# Substitutions in a Minibinder for a TF-B3 Domain

The target was a TF-B3 domain-containing protein from *Corchorus capsularis*.

Target sequence: MNSLFRKQLSKTDVEKRLAIPTSSLQAFNLNGACSVGFEAEDMLSGRIWQFHCTTRTKGFYSKPVISKGWVQFVKFKQLRVGDRVAFYKLNQHEHEAQLVPYKIEVERKIELLGKLVWAKV

Starting binder sequence: NLSSPAAMTLMMLIIYLQDPELFREVFKIAQRAQGVDDSDEELEDDAEDMAEDLEEIIEELNQ

Predicted starting complex, target first:
Amino acid sequence: MNSLFRKQLSKTDVEKRLAIPTSSLQAFNLNGACSVGFEAEDMLSGRIWQFHCTTRTKGFYSKPVISKGWVQFVKFKQLRVGDRVAFYKLNQHEHEAQLVPYKIEVERKIELLGKLVWAKV
Amino acid sequence: NLSSPAAMTLMMLIIYLQDPELFREVFKIAQRAQGVDDSDEELEDDAEDMAEDLEEIIEELNQ
Repeated sequence: MNSLFRKQLSKTDVEKRLAIPTSSLQAFNLNGACSVGFEAEDMLSGRIWQFHCTTRTKGFYSKPVISKGWVQFVKFKQLRVGDRVAFYKLNQHEHEAQLVPYKIEVERKIELLGKLVWAKV
Repeated sequence: NLSSPAAMTLMMLIIYLQDPELFREVFKIAQRAQGVDDSDEELEDDAEDMAEDLEEIIEELNQ
């Protein structure tokens, strides 16, 4: 299972769409299109979520985002600014045994026994 | 749009190296000049993403 990216959510990430690193774009197989749909399994619940990865067509800096489906995921998981999201892609061998090739994991910083730790949410 | 993406990236790298706060303002102005109609918050997120891309370039140049 390969890590695609990990980031802490900004206010815009919670409210509108998830910005993703440009280097991660090729893992979503747009094949020249401006948008591609994909499914990701929530690693905690096993629930399958439908997302779309899109790129901006205007401006000098074309930034990929996950837009369609994202705000519904944020609302369902009650995500907040500062929560951490990670996306993973399964290898060919792992993928043949699984429903979907992508996994999503979210974490929240909490206090446990006097220490700050990242908890799965 | 008078610049290629590569030329804009080089200009933005030079600005970033001199003044990262100026970089953020120039980024927003340049994006809006090319018709991007996003909020300041969205453009600030985009600028942070480009800064991360630029930091990767800087690290490679220093090797």

All structures and binding outcomes described here were predicted by computation, and none was measured.

## 1. T9W

For the T9W mutant, the predicted verdict was a binder roughly equivalent to the starting design. T9, in binder helix 1, had no steady target contact, whereas tryptophan lay against target Y61. Binder D46 lost its salt bridge to target K63, perhaps offsetting that gain. The starting sequence remained the working design.

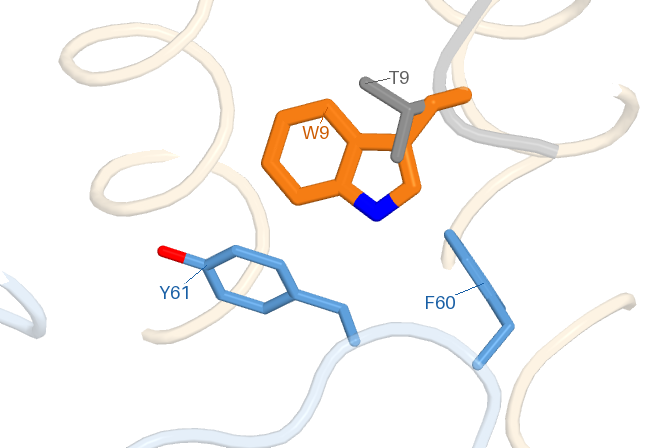
T9W near target F60 and Y61, with the old side chain in gray, the new one in orange and target residues in blue. Each close-up shows one of several predicted models, with close polar atoms joined by dashes; the text counts only contacts that most of the models share.

## 2. D38E

Predicted binding by the D38E mutant surpassed that of the working design. In the loop between binder helices 2 and 3, aspartate had paired with target R56. The longer glutamate instead rested against target K58 and formed a salt bridge with it. Binder Q31 gained a hydrogen bond to the K58 backbone, and binder D49 a salt bridge to target K7. Extra reach with the same charge probably suited this basic surface. D38E was carried forward.

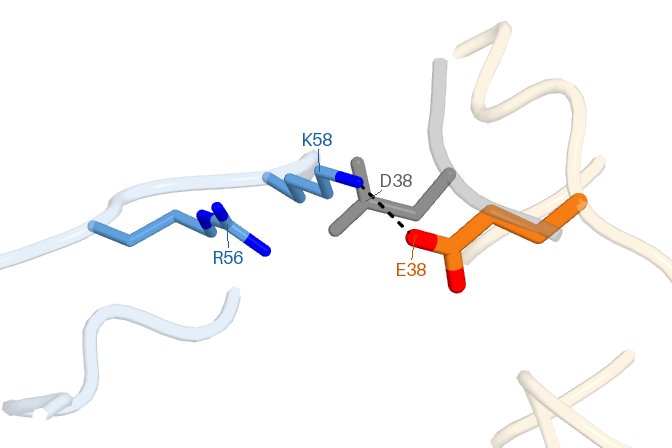
D38E with target R56 and K58.

## 3. D53I

Following D53I, computed affinity fell sharply. D53, in binder helix 3, had hydrogen-bonded to target T22 and Y61. An isoleucine side chain cannot make such bonds, which may explain why no reliable complex was obtained. The substitution was discarded.

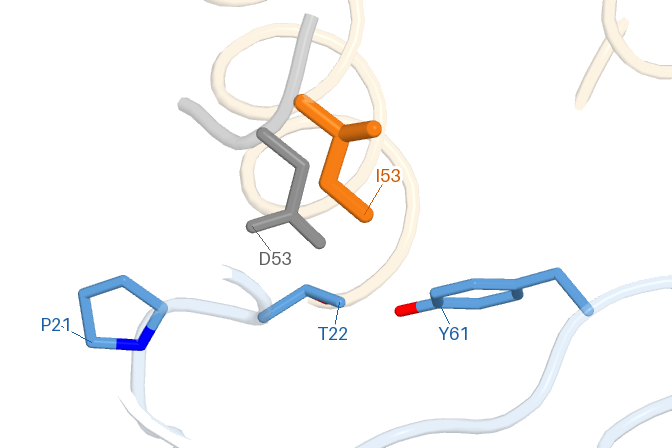
D53I with target P21, T22 and Y61.

## 4. F27M

For F27M, binding was expected to be much weaker than the working design's. F27, in binder helix 2, had packed against target F60 and Y61, and the mutant had no dependable binding mode. Flexible methionine was apparently a poor replacement for a flat ring against these aromatic residues. F27 stayed.

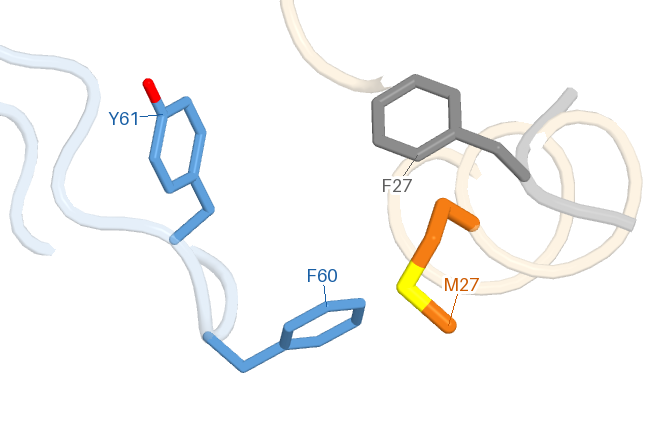
F27M with target F60 and Y61.

## 5. F27I

The F27I mutant was judged a severely impaired binder in the predictions. Isoleucine preserved hydrophobicity beside target F60 and Y61, yet the binder could not be placed with confidence. Hydrophobicity alone seemed insufficient, and F27 was retained.

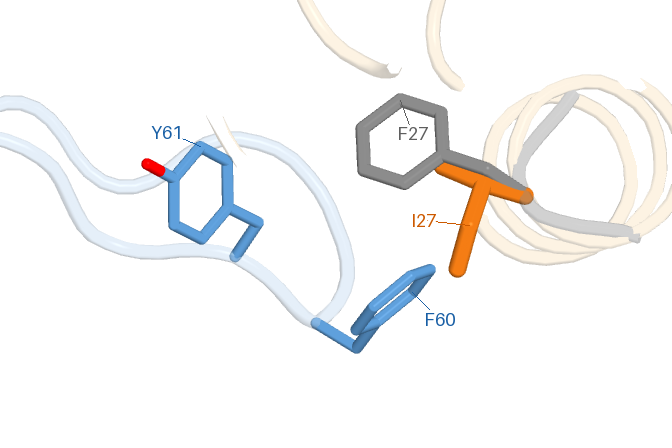
F27I, overlaid on the earlier design's pose, with target F60 and Y61.

## 6. E41A

Modelled binding by the E41A mutant trailed that of the working design. E41, in binder helix 3, had lain against target K11 in a salt bridge, while alanine only grazed target T12. Binder Q31 and E38 also lost their hold on target K58, so the cost may have extended beyond the deleted charge. E41 was kept.

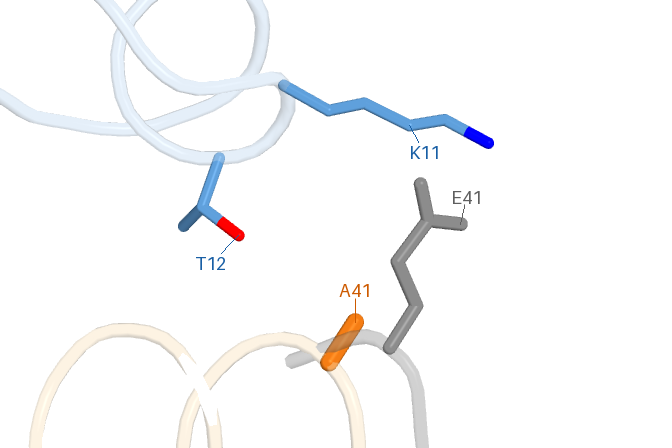
E41A with target K11 and T12.

## 7. Q31V

With Q31V, predicted affinity decreased. Q31, in binder helix 2, had hydrogen-bonded to the backbone of target K58 and F60. Valine preserved only the packing against F60. Binder Q34 gained packing and a backbone hydrogen bond at F60, apparently without making up the loss. The working design was unchanged.

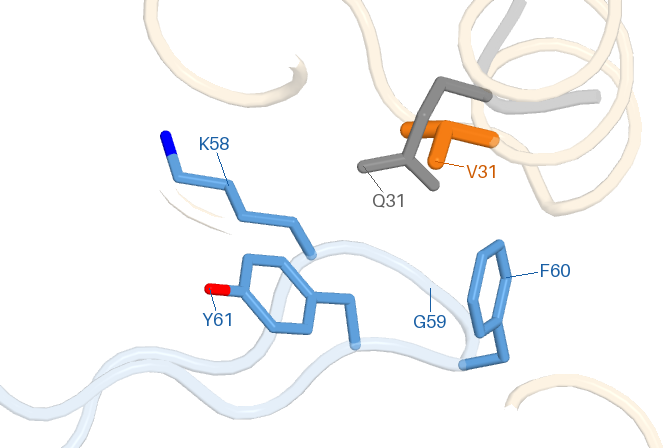
Q31V with target K58, G59, F60 and Y61.

## 8. F27V

The F27V mutant was expected to bind far more weakly than the working design. With small, branched valine replacing the ring that met target F60 and Y61, no credible complex emerged. Together with methionine and isoleucine, this suggested a need for phenylalanine's size and shape. F27 again stayed.

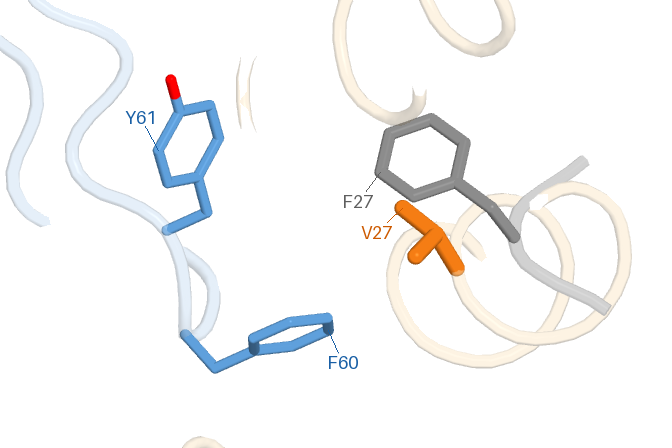
F27V with target F60 and Y61.

## 9. E38R

For E38R, the computed verdict was a greatly impaired binder. The substitution reversed the charge of the loop residue that had paired with target K58, and the binder's placement became uncertain. Repulsion from this lysine- and arginine-rich surface was a likely cause. E38 was retained.

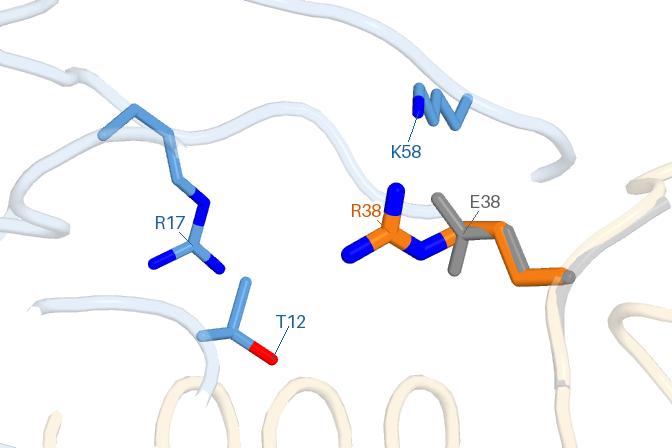
E38R, overlaid on the earlier design's pose, with target T12, R17 and K58.

## 10. E41K and D45E

Predicted binding by the E41K/D45E mutant fell short of the working design's. In binder helix 3, K41 made no steady contact where glutamate had paired with target K11, while E45 preserved hydrogen bonding to target T12. As with E41A, binder Q31 and E38 let go of target K58. That parallel pointed toward position 41, although the two substitutions were not separated. Neither was kept.

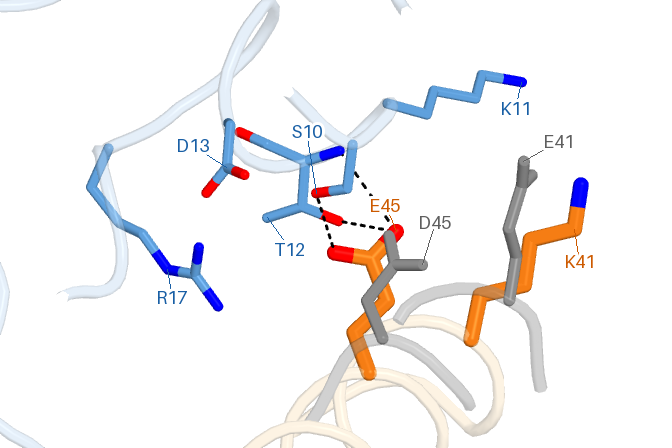
E41K and D45E with target S10, K11, T12, D13 and R17.

## 11. Q31M and D53T

After Q31M and D53T together, modelled affinity declined. Binder M31 spread across target G59, F60 and Y61 but lacked glutamine's hydrogen bonds. Binder T53 scarcely reached Y61 and lost aspartate's bonds to it and to target T22. Salt bridges to target K58 and K11 also disappeared. Either substitution could have been responsible, and both were dropped.

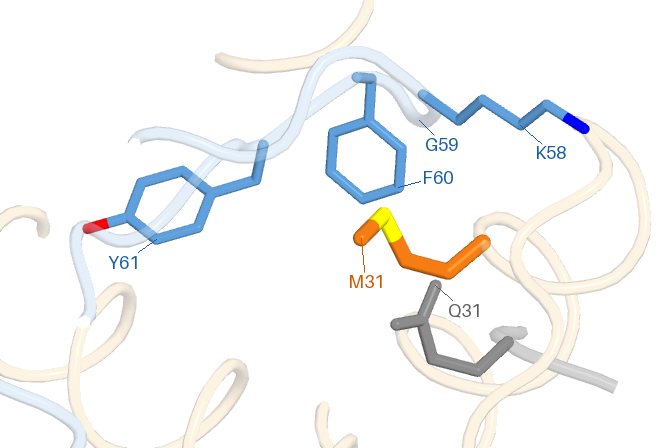
Q31M with target K58, G59, F60 and Y61.

## 12. Q31T and M50F

For Q31T with M50F, binding was expected to be stronger than the working design's. Binder T31 only brushed target R56 and F60, while binder Q34 took up a hydrogen bond to the F60 backbone. In helix 3, F50 packed against target F60 and Y61, as methionine had. An added ring may have fitted this aromatic pair better, outweighing binder E38's lost salt bridge to target K58, but neither substitution was tested alone. Both entered the working design.

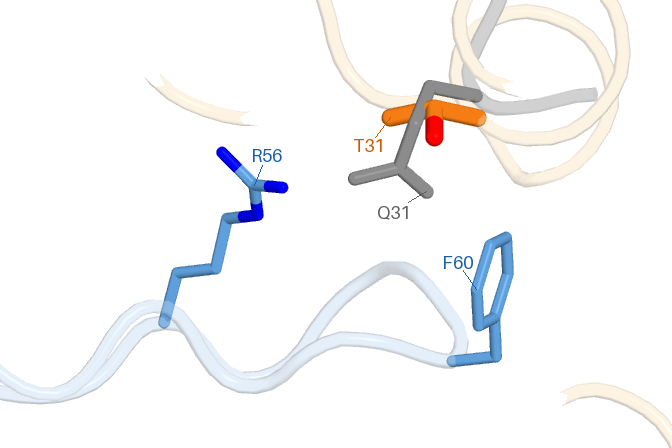
Q31T with target R56 and F60, the old binder overlaid on the new pose.

## 13. F50L

The predicted verdict on F50L was a much poorer binder. Leucine still touched target F60 and Y61. Elsewhere, binder E41 and E42 gained salt bridges, while binder E38 lost one to target K63 and binder D46 and D49 lost packing. These mixed changes did not explain so large a drop, though branched leucine may have fitted the rings poorly. F50 stayed.

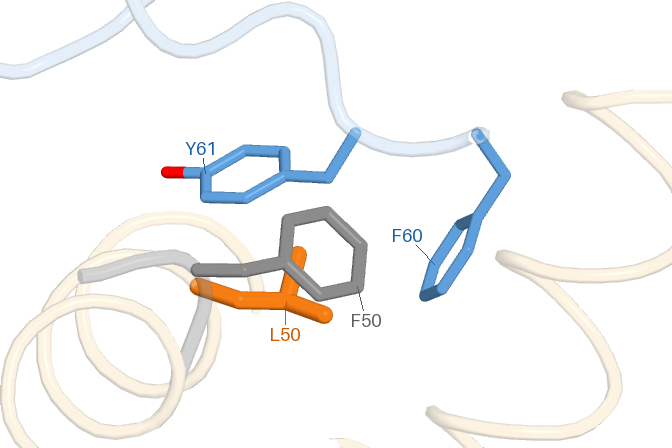
F50L with target F60 and Y61.

## 14. E52Q

Computed binding by the E52Q mutant exceeded that of the working design. E52, in binder helix 3, had formed a salt bridge with target K7, whereas neutral glutamine had no lasting contact. The contacts did not account for the gain, but this salt bridge was evidently dispensable. E52Q was carried forward.

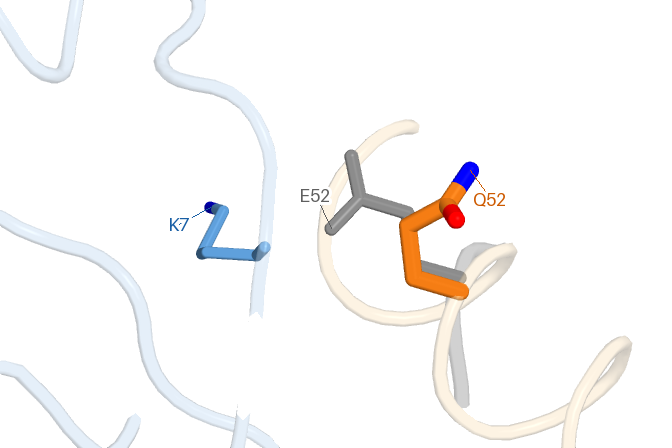
E52Q with target K7.

## 15. T9W

When T9W was introduced into the updated working design, predicted affinity was about maintained. Where threonine had no steady partner, tryptophan packed against target T22 and hydrogen-bonded to the backbone of target F60. As before, added contact brought no clear benefit, and T9 was retained.

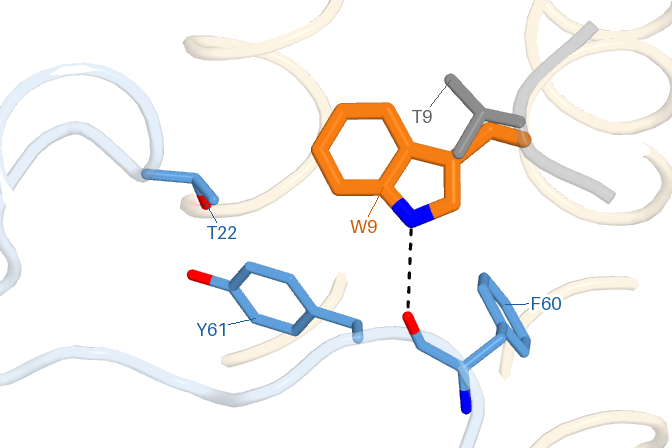
T9W with target T22, F60 and Y61.

## 16. D45A

The D45A mutant was expected to bind more strongly than the working design. Alanine gave up aspartate's hydrogen bond to target T12 but still packed against it. Binder D49 lost contact with target Y61 and lay near the like-charged target D13. These changes did not explain the gain, although alanine's preference for helices may have helped in this acidic stretch of helix 3. D45A was adopted.

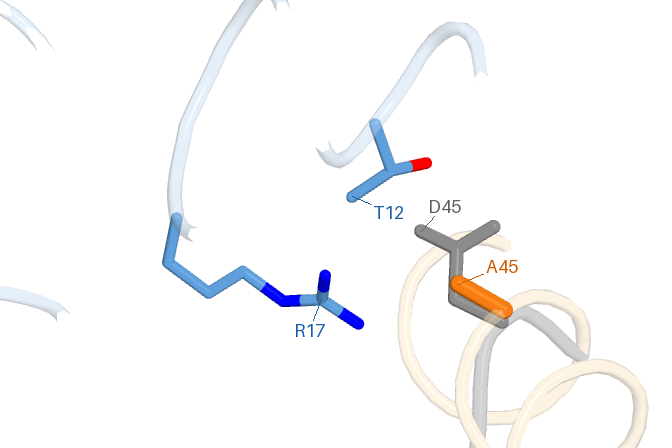
D45A with target T12 and R17.

## 17. A30G and E38A

For A30G with E38A, the modelled verdict was an impaired binder. Position 30, in binder helix 2, only skimmed target F60 with either residue. Binder E38, by now paired with target R56 and K63, lost both salt bridges on becoming alanine. That loss was a plausible cause, but glycine could also have loosened the helix. Neither substitution was kept.

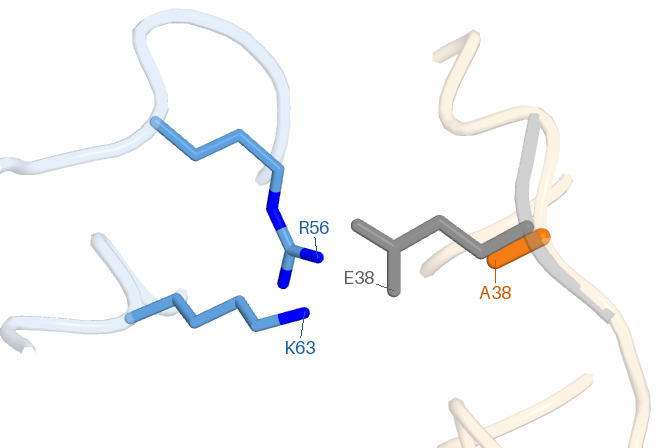
E38A with target R56 and K63.

## The final design

The best design carried Q31T, D38E, D45A, M50F and E52Q. It formed a confidently modelled interface and was predicted to bind far better than the starting design.

Final binder sequence: NLSSPAAMTLMMLIIYLQDPELFREVFKIATRAQGVDESDEELEADAEDFAQDLEEIIEELNQ

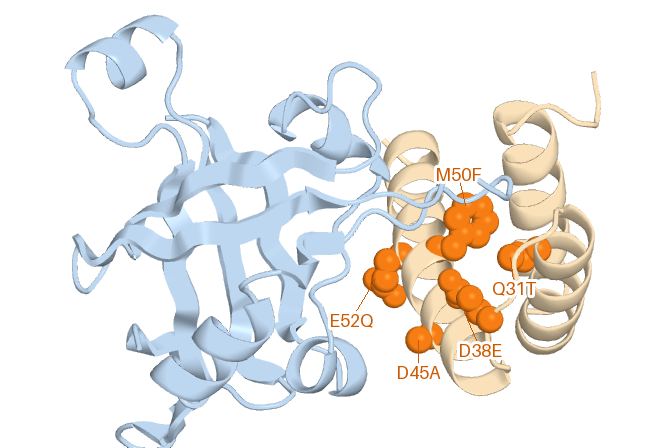
The final complex, with the target in pale blue, the binder in pale orange and side chains that differ from the start as orange spheres.

## What the target wants from a binder

The predictions favor a hydrophobic patch around target F60 and Y61, with phenylalanine at binder positions 27 and 50. Binder P5, M8 and M12 also cover F60, and binder Q34 hydrogen-bonds to its backbone.

Around this patch, they favor acidic side chains facing the target's basic residues. In the final model, binder E38 and D46 pair with target R56 and K63, and binder D49 with target R17. Aspartate is preferred at binder position 53, where it hydrogen-bonds to target T22. Not every polar contact earns its place, since alanine at binder position 45 and glutamine at 52 improved predicted binding.

The predictions argue against aliphatic replacements for binder F27, leucine at 50, isoleucine at 53 and a positive charge at 38. Removing the acid at binder position 41 was also unfavorable when tried, although its salt bridge was absent from the final model.